Designing a nanobody against transcription elongation factor 1 homolog

The target was transcription elongation factor 1 homolog, from an ecdysozoan, a small protein that associates with RNA polymerase II.

Here is the target sequence: MGRRKSKRKGAPRKKNIQPLPILFDCPFCNHKQSCEAKLDKAKKIGRITCTVCQEFFQTHINYLTEAIDVFNDWIDACEEEN

The binder was a nanobody of 126 residues, which began as: QVQLVESGGGPVEAGGSLRLSCAASGRTSDIIAFAWFRQAPGKEREFLSVLWWDFGDTSIADSVKGRFTMSRDPAKITVYLQMNGLKPEDTAVYYCAAVRKGLGGSAAKPGSYDDWGQGTQVTVSS

Structure prediction before any mutation:
Amino acid sequence: MGRRKSKRKGAPRKKNIQPLPILFDCPFCNHKQSCEAKLDKAKKIGRITCTVCQEFFQTHINYLTEAIDVFNDWIDACEEEN
Amino acid sequence: QVQLVESGGGPVEAGGSLRLSCAASGRTSDIIAFAWFRQAPGKEREFLSVLWWDFGDTSIADSVKGRFTMSRDPAKITVYLQMNGLKPEDTAVYYCAAVRKGLGGSAAKPGSYDDWGQGTQVTVSS
């Protein structure tokens, strides 16, 4: 007996609730909470950008990747270039 | 290689509007972002705006915020700079730039960009 794949429910009803962004301190200009990571898991792309100094990093991600992982990859890449 | 061709520059009266275009061709699949810079005579290139290609979001320099807007047409692999409320101080050569795949850099610094157009002249008369 094969298991039939259940149909997903529609998208949740829109509400005026926005999750707080996860922000990081910039390793270049040292401004607190100035960096935001954006992840597109369908395209497998993560990008983190400082809104103050415009430093950025883009890397490959997977379905398990979280914002902190992109930030840590950025820090590791900065250290390796030095 | 990626080729960038700007268009839409020219003379315009103060208070007027222009829309610049930058069409990309070649190996465009590697492009991470497009940016607009400008260079007035005797000055360094000034960052104006960046568009992140895969996400479609933009950032714009404070000096032109509220007057300039960056947008794209994904089907044509083209970015635009809409310039409103133009002033004589906006007179410059406007450059399109692109960064291809890499670990990172600064979107505000010309040195972070791998490909550049030849520029288009904008001249704002008073």
């Amino acid at each position: 007996m094969g298991r039939r794949k259940s149909k997903r429910k529609g998208a949740p009803r829109k509400k005026n609730i926005q999750p707080l962004p996860i922000l990081f301190d910039c390793p270049f200009c040292n401004h607190k909470q100035s960096c935001e990571a954006k992840l597109d898991k369908a395209k497998k792309i993560g990008r983190i950008t400082c809104t103050v100094c415009q430093e950025f990093f883009q890397t490959h991600i997977n379905y398990l990747t979280e914002a902190i992982d992109v930030f840590n990859d950025w820090i590791d890449a900065c250290e390796e270039e030095n | 290689q990626v080729q960038l061709v700007e268009s839409g520059g020219g003379p315009v009266e103060a208070g007027g509007s222009l829309r610049l275009s930058c069409a990309a061709s070649g190996r465009t699949s590697d492009i991470i972002a497009f940016a607009w810079f400008r260079q007035a005579p005797g000055k360094e290139r000034e960052f104006l705006s960046v568009l992140w290609w895969d996400f479609g979001d933009t950032s714009i320099a404070d000096s032109v915020k509220g007057r300039f807007t960056m947008s794209r047409d994904p089907a044509k692999i083209t970015v635009y700079l809409q310039m409103n409320g133009l002033k004589p101080e906006d007179t410059a050569v406007y450059y399109c730039a692109a960064v291809r795949k890499g670990l990172g850099g600064s979107a505000a610094k010309p040195g972070s960009y791998d490909d550049w157009g030849q520029g288009t002249q904008v001249t704002v008369s008073s």

The site lay mainly on the target's strands and loops from K38 to Q58, beside a helix carrying A77, C78 and E81. Numbering runs sequentially along each chain and follows no antibody scheme. Every structure and outcome here came from computation, and none from experiment.

At the start, the binder's CDR2 covered one side of the site. Its W52 lay against target R47 and F56, its F55 against target K38, D40, I45 and R47, and its D57 formed salt bridges with target K38 and R47. CDR3 ran alongside a strand, with binder L103, G105 and A107 making backbone hydrogen bonds to target Q58, F56 and Q54, respectively. Each variant was made from the best design so far, which I'll call the parent.

With S59W in place, the binder was predicted to bind the target better. The serine in CDR2 had only grazed target Q54, whereas the tryptophan packed against it, and binder F55 picked up target L39. A broad ring can cover a glutamine side chain that serine hardly reaches, which probably explains the gain. This variant became the parent.

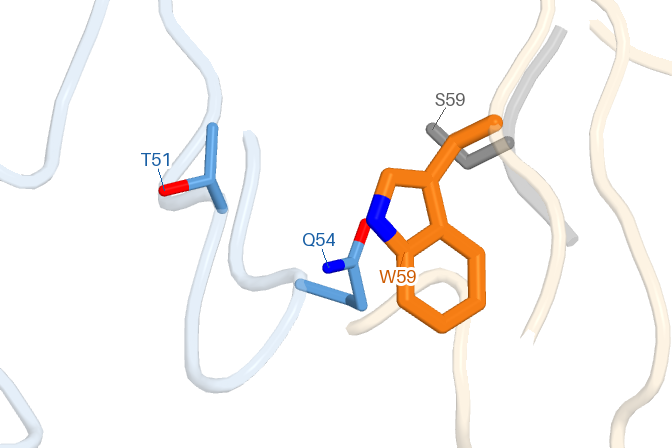
S59W is shown near target T51 and Q54, with the old side chain in gray, the new one in orange and target residues in blue. Here and below, any dashes link polar atoms that lie close in one sampled model; the text goes by what most predictions agree on, which may be fewer bonds.

Given F55V, the model expected diminished binding. The phenylalanine in CDR2 had spread across target K38, L39, D40, I45, G46 and R47, and with valine the binder could not be placed reliably. Valine is short and branches next to the backbone, so it may have been unable to reach into this patch.

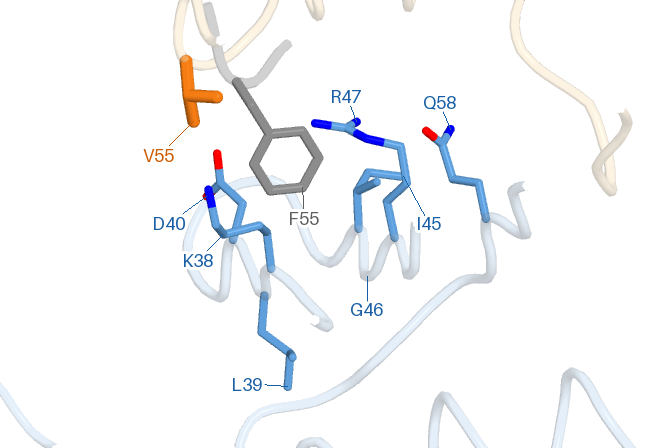
F55V is shown among target K38, D40, I45 and R47.

The predicted interaction between the target and the W52F+F55I+A107S variant suffered badly. No dependable pose emerged, so the new contacts were unknown. The changes shrank both CDR2 side chains that had flanked target R47 and added a hydroxyl where CDR3 bonded to target Q54. Lost packing is a reasonable guess, though no single change can be blamed.

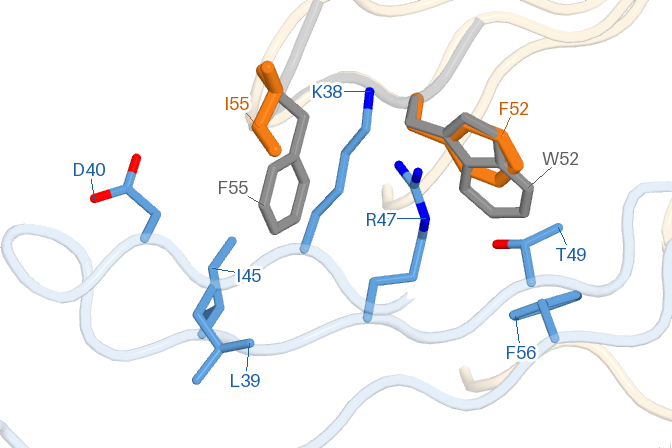
F55I and W52F are laid onto the parent's pose near target K38, I45, R47 and F56.

The computed effect of G102E was to leave target engagement comparable to the parent's. The glycine in CDR3 had only brushed target Q58. The glutamate made a backbone hydrogen bond there, lay against target T59 and H60, and hydrogen-bonded to H60. Perhaps the cost of restraining and partly burying a flexible, charged side chain cancelled these additions. The change was not kept.

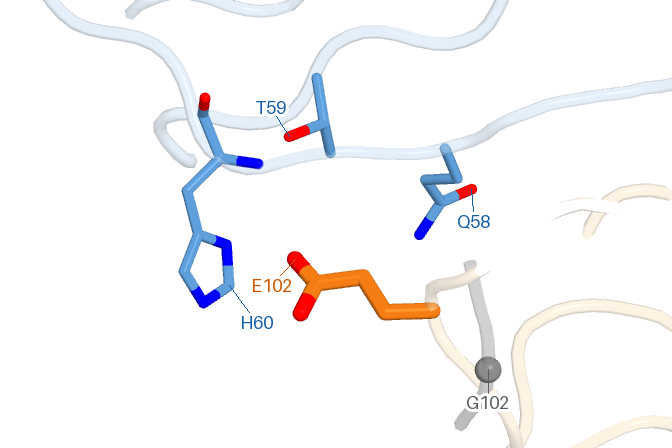
G102E is shown beside target Q58, T59 and H60.

With D57T+G102E, predicted binding came out weaker than for the parent. Threonine gave up the salt bridges to target K38 and R47, and binder D54 lost its hydrogen bond to target K43. This time the glutamate only skimmed target F56 and Q58. Since G102E alone had been neutral, the likely cause was removing a negative charge from between basic target residues.

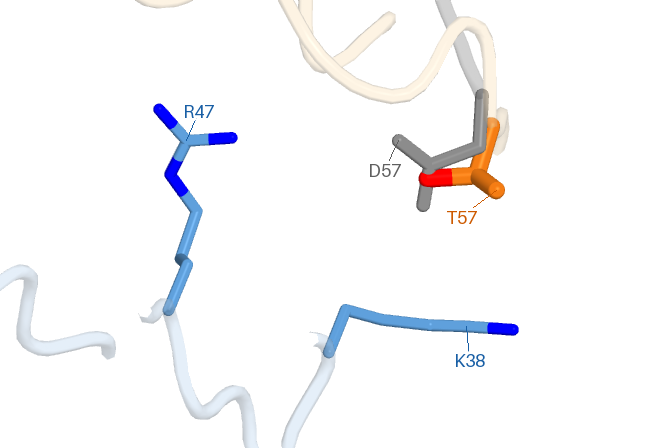
D57T is shown with target K38 and R47.

With W59S+G105I+A107P in place, the binder was predicted to bind far worse, and its position became uncertain. The variant removed the tryptophan from target Q54 and altered CDR3 residues whose backbones had paired with target F56 and Q54. Proline has no amide hydrogen to donate, and isoleucine is less flexible than glycine, so that pairing may have been disrupted too.

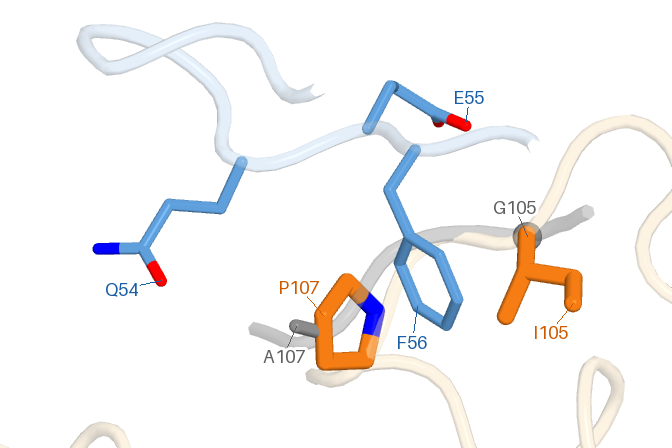
G105I and A107P are shown along target Q54, E55 and F56.

Given I32V+F55L, the model expected essentially unaltered binding. In CDR1, valine rested on target Q58 as isoleucine had. The leucine kept only target K38 from the phenylalanine's patch, and binder S106 lost its hydrogen bond to target C53. Meanwhile, binder W52 reached target T49 and binder D54 formed a salt bridge with target R47. The parent stayed.

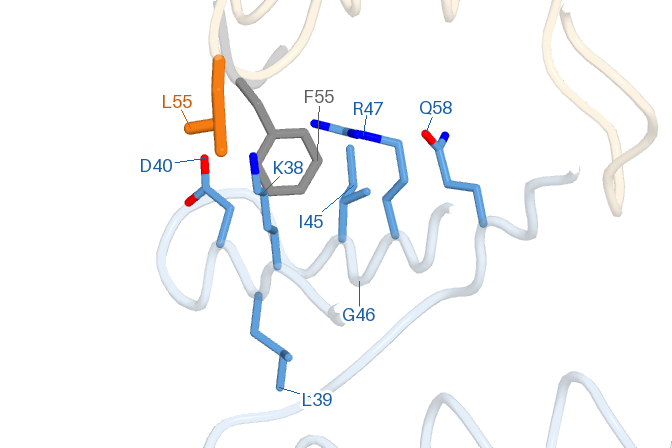
F55L, from the I32V+F55L variant, is shown near target K38, I45 and R47.

The modelled interaction between the target and the variant carrying F55L alone was also about unaffected, and the change was set aside. Leucine again kept only target K38, while binder D54 lost target I45 and binder S106 lost target C53. The contacts don't explain why this cost so little. Leucine is longer than valine and branches farther out, which may be why it was better tolerated.

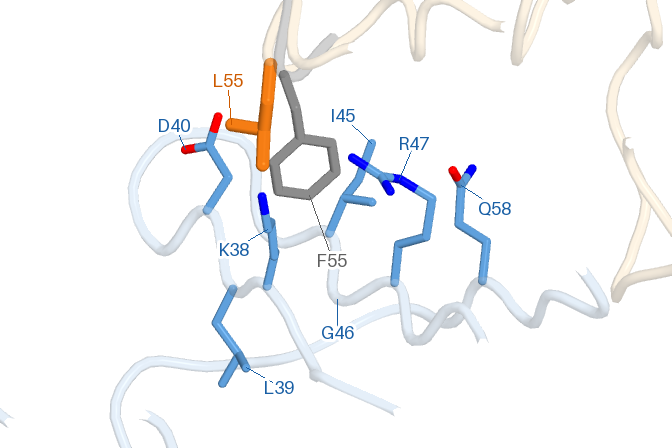
F55L is shown on its own among target K38, D40, I45 and R47.

The computed effect of F55G+V99A was a large reduction in target engagement, with no trustworthy pose. Glycine removed the ring that had covered the patch around target I45, and alanine trimmed a CDR3 side chain that had leaned on target F56. Both loops probably lost hydrophobic support at once.

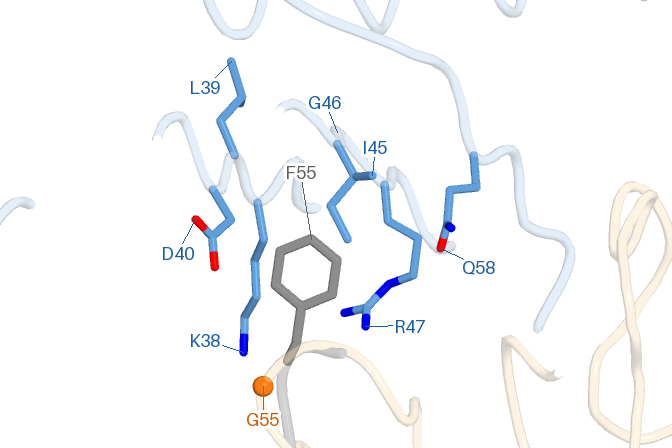
F55G is laid onto the parent's pose near target K38, I45 and R47.

With L103Y+G105Y, predicted binding came out weaker than for the parent. Binder Y103 made only glancing contact, much like the leucine. Binder Y105 kept the backbone bond to target F56 and packed against it too, but contacts with target L39, C53 and Q54 were lost elsewhere. Making room for the rings may have shifted CDR3.

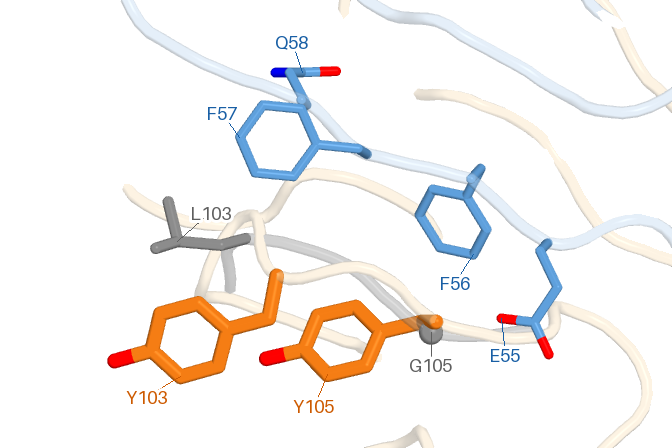
L103Y and G105Y are shown along target E55, F56, F57 and Q58.

With W52M+G105W+A107K in place, the binder was expected to bind far worse, and the model could not settle on a complex. Methionine replaced the ring that had lain on target R47 and F56, while large side chains arrived where CDR3 had hugged target F56 and Q54. Lost packing, crowding or both could have been responsible.

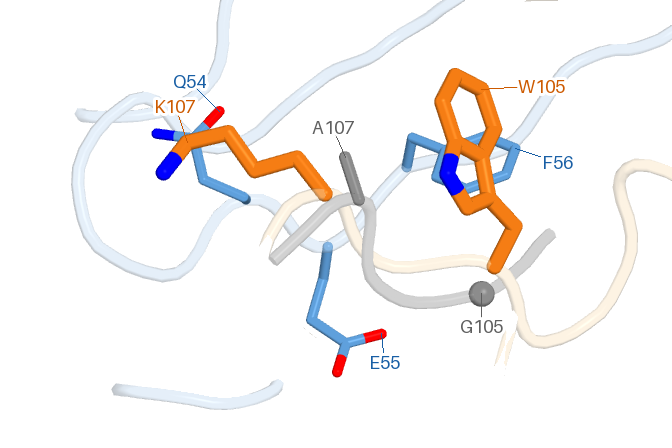
A107K and G105W are laid onto the parent's pose beside target Q54, E55 and F56.

Given V99I+G105D, the model expected improved binding. Isoleucine kept the valine's contact with target F56 and offered slightly more hydrophobic surface. The aspartate lost the glycine's backbone bond to target F56 and sat near target E55, a like charge, which would ordinarily be unfavorable. Elsewhere, though, binder G102 gained a backbone bond to target Q58, binder L103 reached A77 on the target helix, and binder W52 met target T49. The loop may have settled into a better fit, but neither change was tested alone. Both went into the new parent.

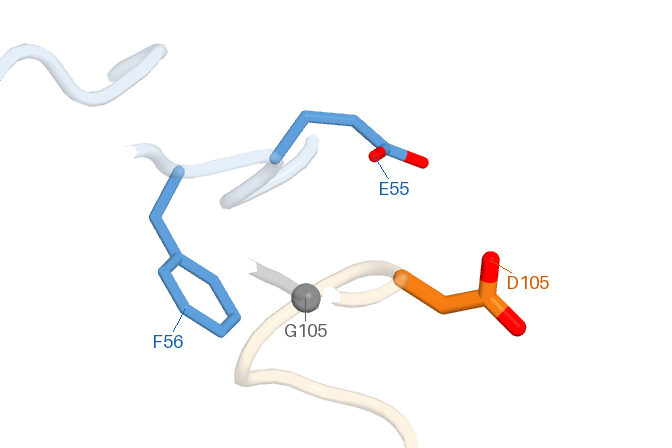
G105D is shown next to target E55 and F56.

The predicted interaction between the target and the G102P+A107P+A108L variant suffered heavily. Binder P102 kept the backbone bond to target Q58 and added packing. Binder P107 touched target Q54 but lost the alanine's backbone bond to it, as proline's chemistry would suggest. Binder L108 left target Q54, and binder S106 lost its bond to target C53. The damage therefore seemed to center on binder positions 106 to 108.

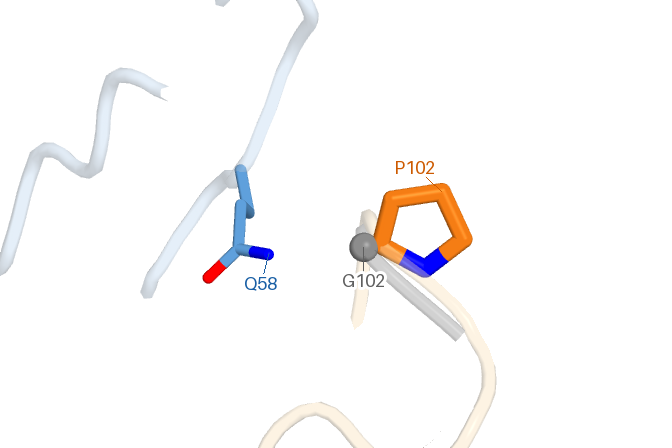
G102P is shown against target Q58.

The computed effect of L103D+S106H was sharply reduced engagement. The leucine had nestled against target F57, A77 and E81, whereas the aspartate only grazed target F56, and binder G102 lost its bond to target Q58. Histidine preserved the serine's contacts with target C53 and E55. That points tentatively to the aspartate, a poor match for a largely hydrophobic patch bordered by glutamate.

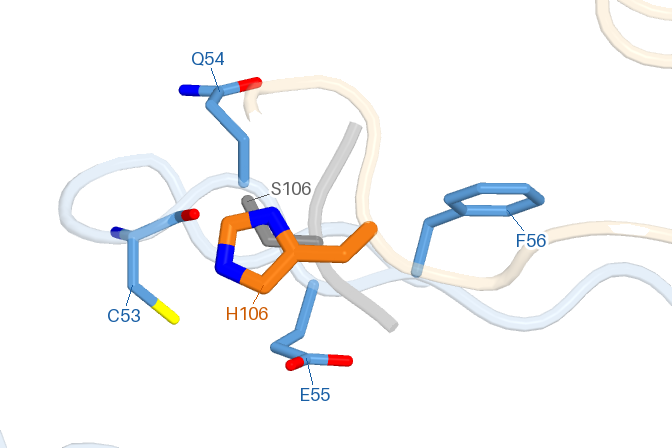
S106H is shown near target C53, Q54, E55 and F56.

With F34M+G102P+S112A in place, the binder was predicted to bind better. Proline again kept the glycine's backbone bond to target Q58 and packed against that residue, and binder L103 gained target C78. Position 34 in CDR1 had no steady target contact before or after, and position 112 in CDR3 still only brushed target F56. Proline may have stiffened the loop in a useful shape, though the other changes could have helped indirectly. All three were carried forward.

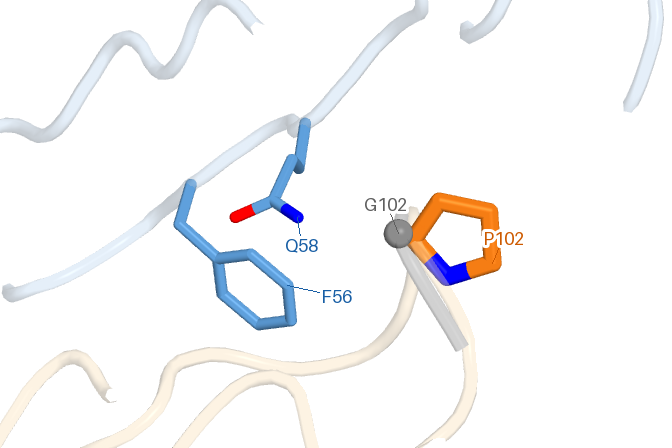
G102P is shown with target F56 and Q58.

Given D105I, the model expected greatly diminished binding. The change removed the like charge near target E55, yet isoleucine made only faint contact with target Q54, E55 and F56, and binder S106 stopped packing against E55. These contacts hardly account for so large a drop. Possibly a bulky, branched residue suited the loop's shape poorly.

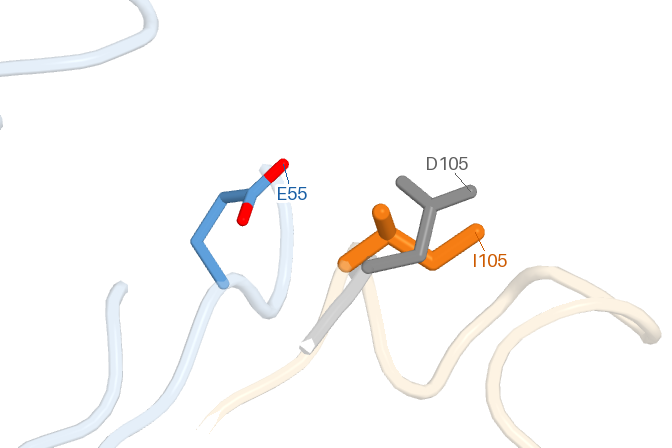
D105I is shown beside target E55.

The modelled interaction between the target and the W59S+A112E variant suffered severely. Serine gave up the tryptophan's packing against target Q54, while glutamate, like alanine, scarcely met target F56. Binder S106 lost target E55, and new hydrogen bonds from binder D54 and G104 to target Q58 and F56 did not compensate. The result fitted the tryptophan's earlier benefit, although the added charge may also have hurt.

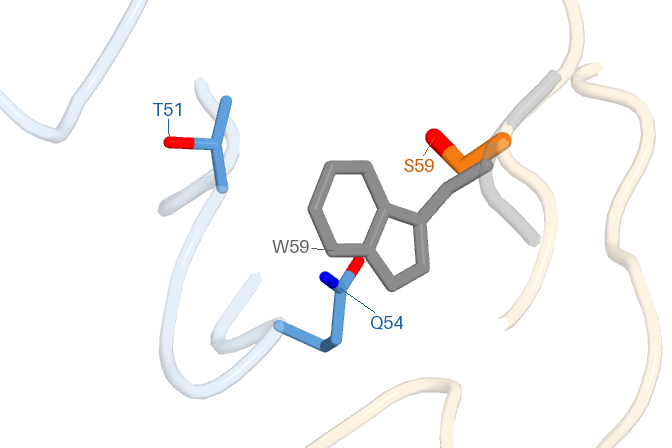
W59S is shown near target T51 and Q54.

With F55L+D57K+D105E, predicted binding came out far weaker than for the parent, and no reliable pose was found. Lysine put a positive charge where aspartate had paired with target K38 and R47, making repulsion the leading suspect. Leucine had been tolerated in an earlier parent, but it and the longer acid near target E55 could also have contributed.

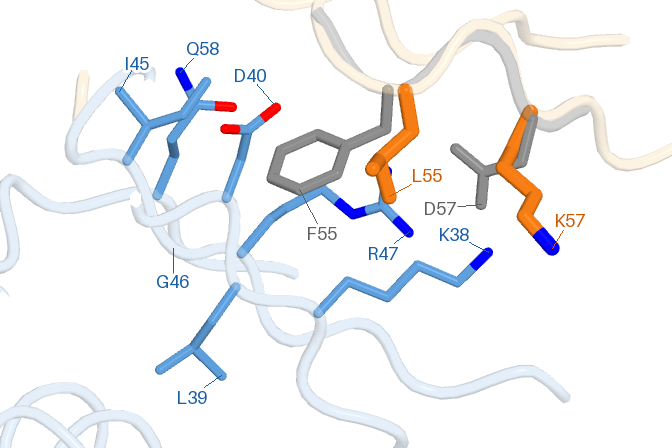
F55L and D57K are laid onto the parent's pose near target K38, D40, I45 and R47.

The best design overall carried F34M+S59W+V99I+G102P+G105D+S112A. It was predicted to bind far better than the starting nanobody, with a confidently modelled interface.

Its sequence was: QVQLVESGGGPVEAGGSLRLSCAASGRTSDIIAMAWFRQAPGKEREFLSVLWWDFGDTWIADSVKGRFTMSRDPAKITVYLQMNGLKPEDTAVYYCAAIRKPLGDSAAKPGAYDDWGQGTQVTVSS

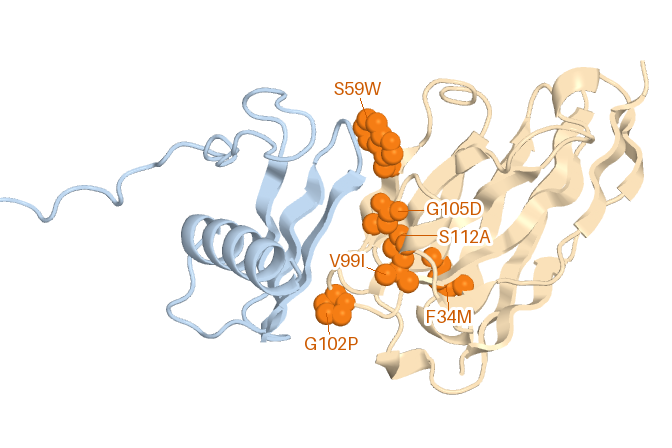
The whole final complex is shown with the target in pale blue, the binder in pale orange and the side chains that differ from the start as orange spheres.

So what did this target want from a binder? In CDR2, the predictions favored large hydrophobic side chains around a well-placed acid: W52 on target R47 and F56, W59 on target Q54, and D57 paired with target K38 and R47. Binder W52 was only ever changed in combination, so its role was less certain. At binder position 55, facing target K38 and I45, they favored phenylalanine and accepted leucine, but not valine.

In CDR3, the predictions favored backbone pairing with target Q54 and Q58, through alanine at binder position 107 and a residue such as proline at 102. They also favored hydrophobic side chains at 99, against target F56, and at 103, where leucine reached the target helix. At binder position 105, glycine and aspartate both served, despite the nearby target E55. The things to avoid, by these predictions, were removing or reversing the binder's charge at 57, shrinking its hydrophobic anchors too far, and putting bulk at 105. On the weaker evidence of combined changes, they also disfavored an acid at 103 and proline or a large side chain at 107.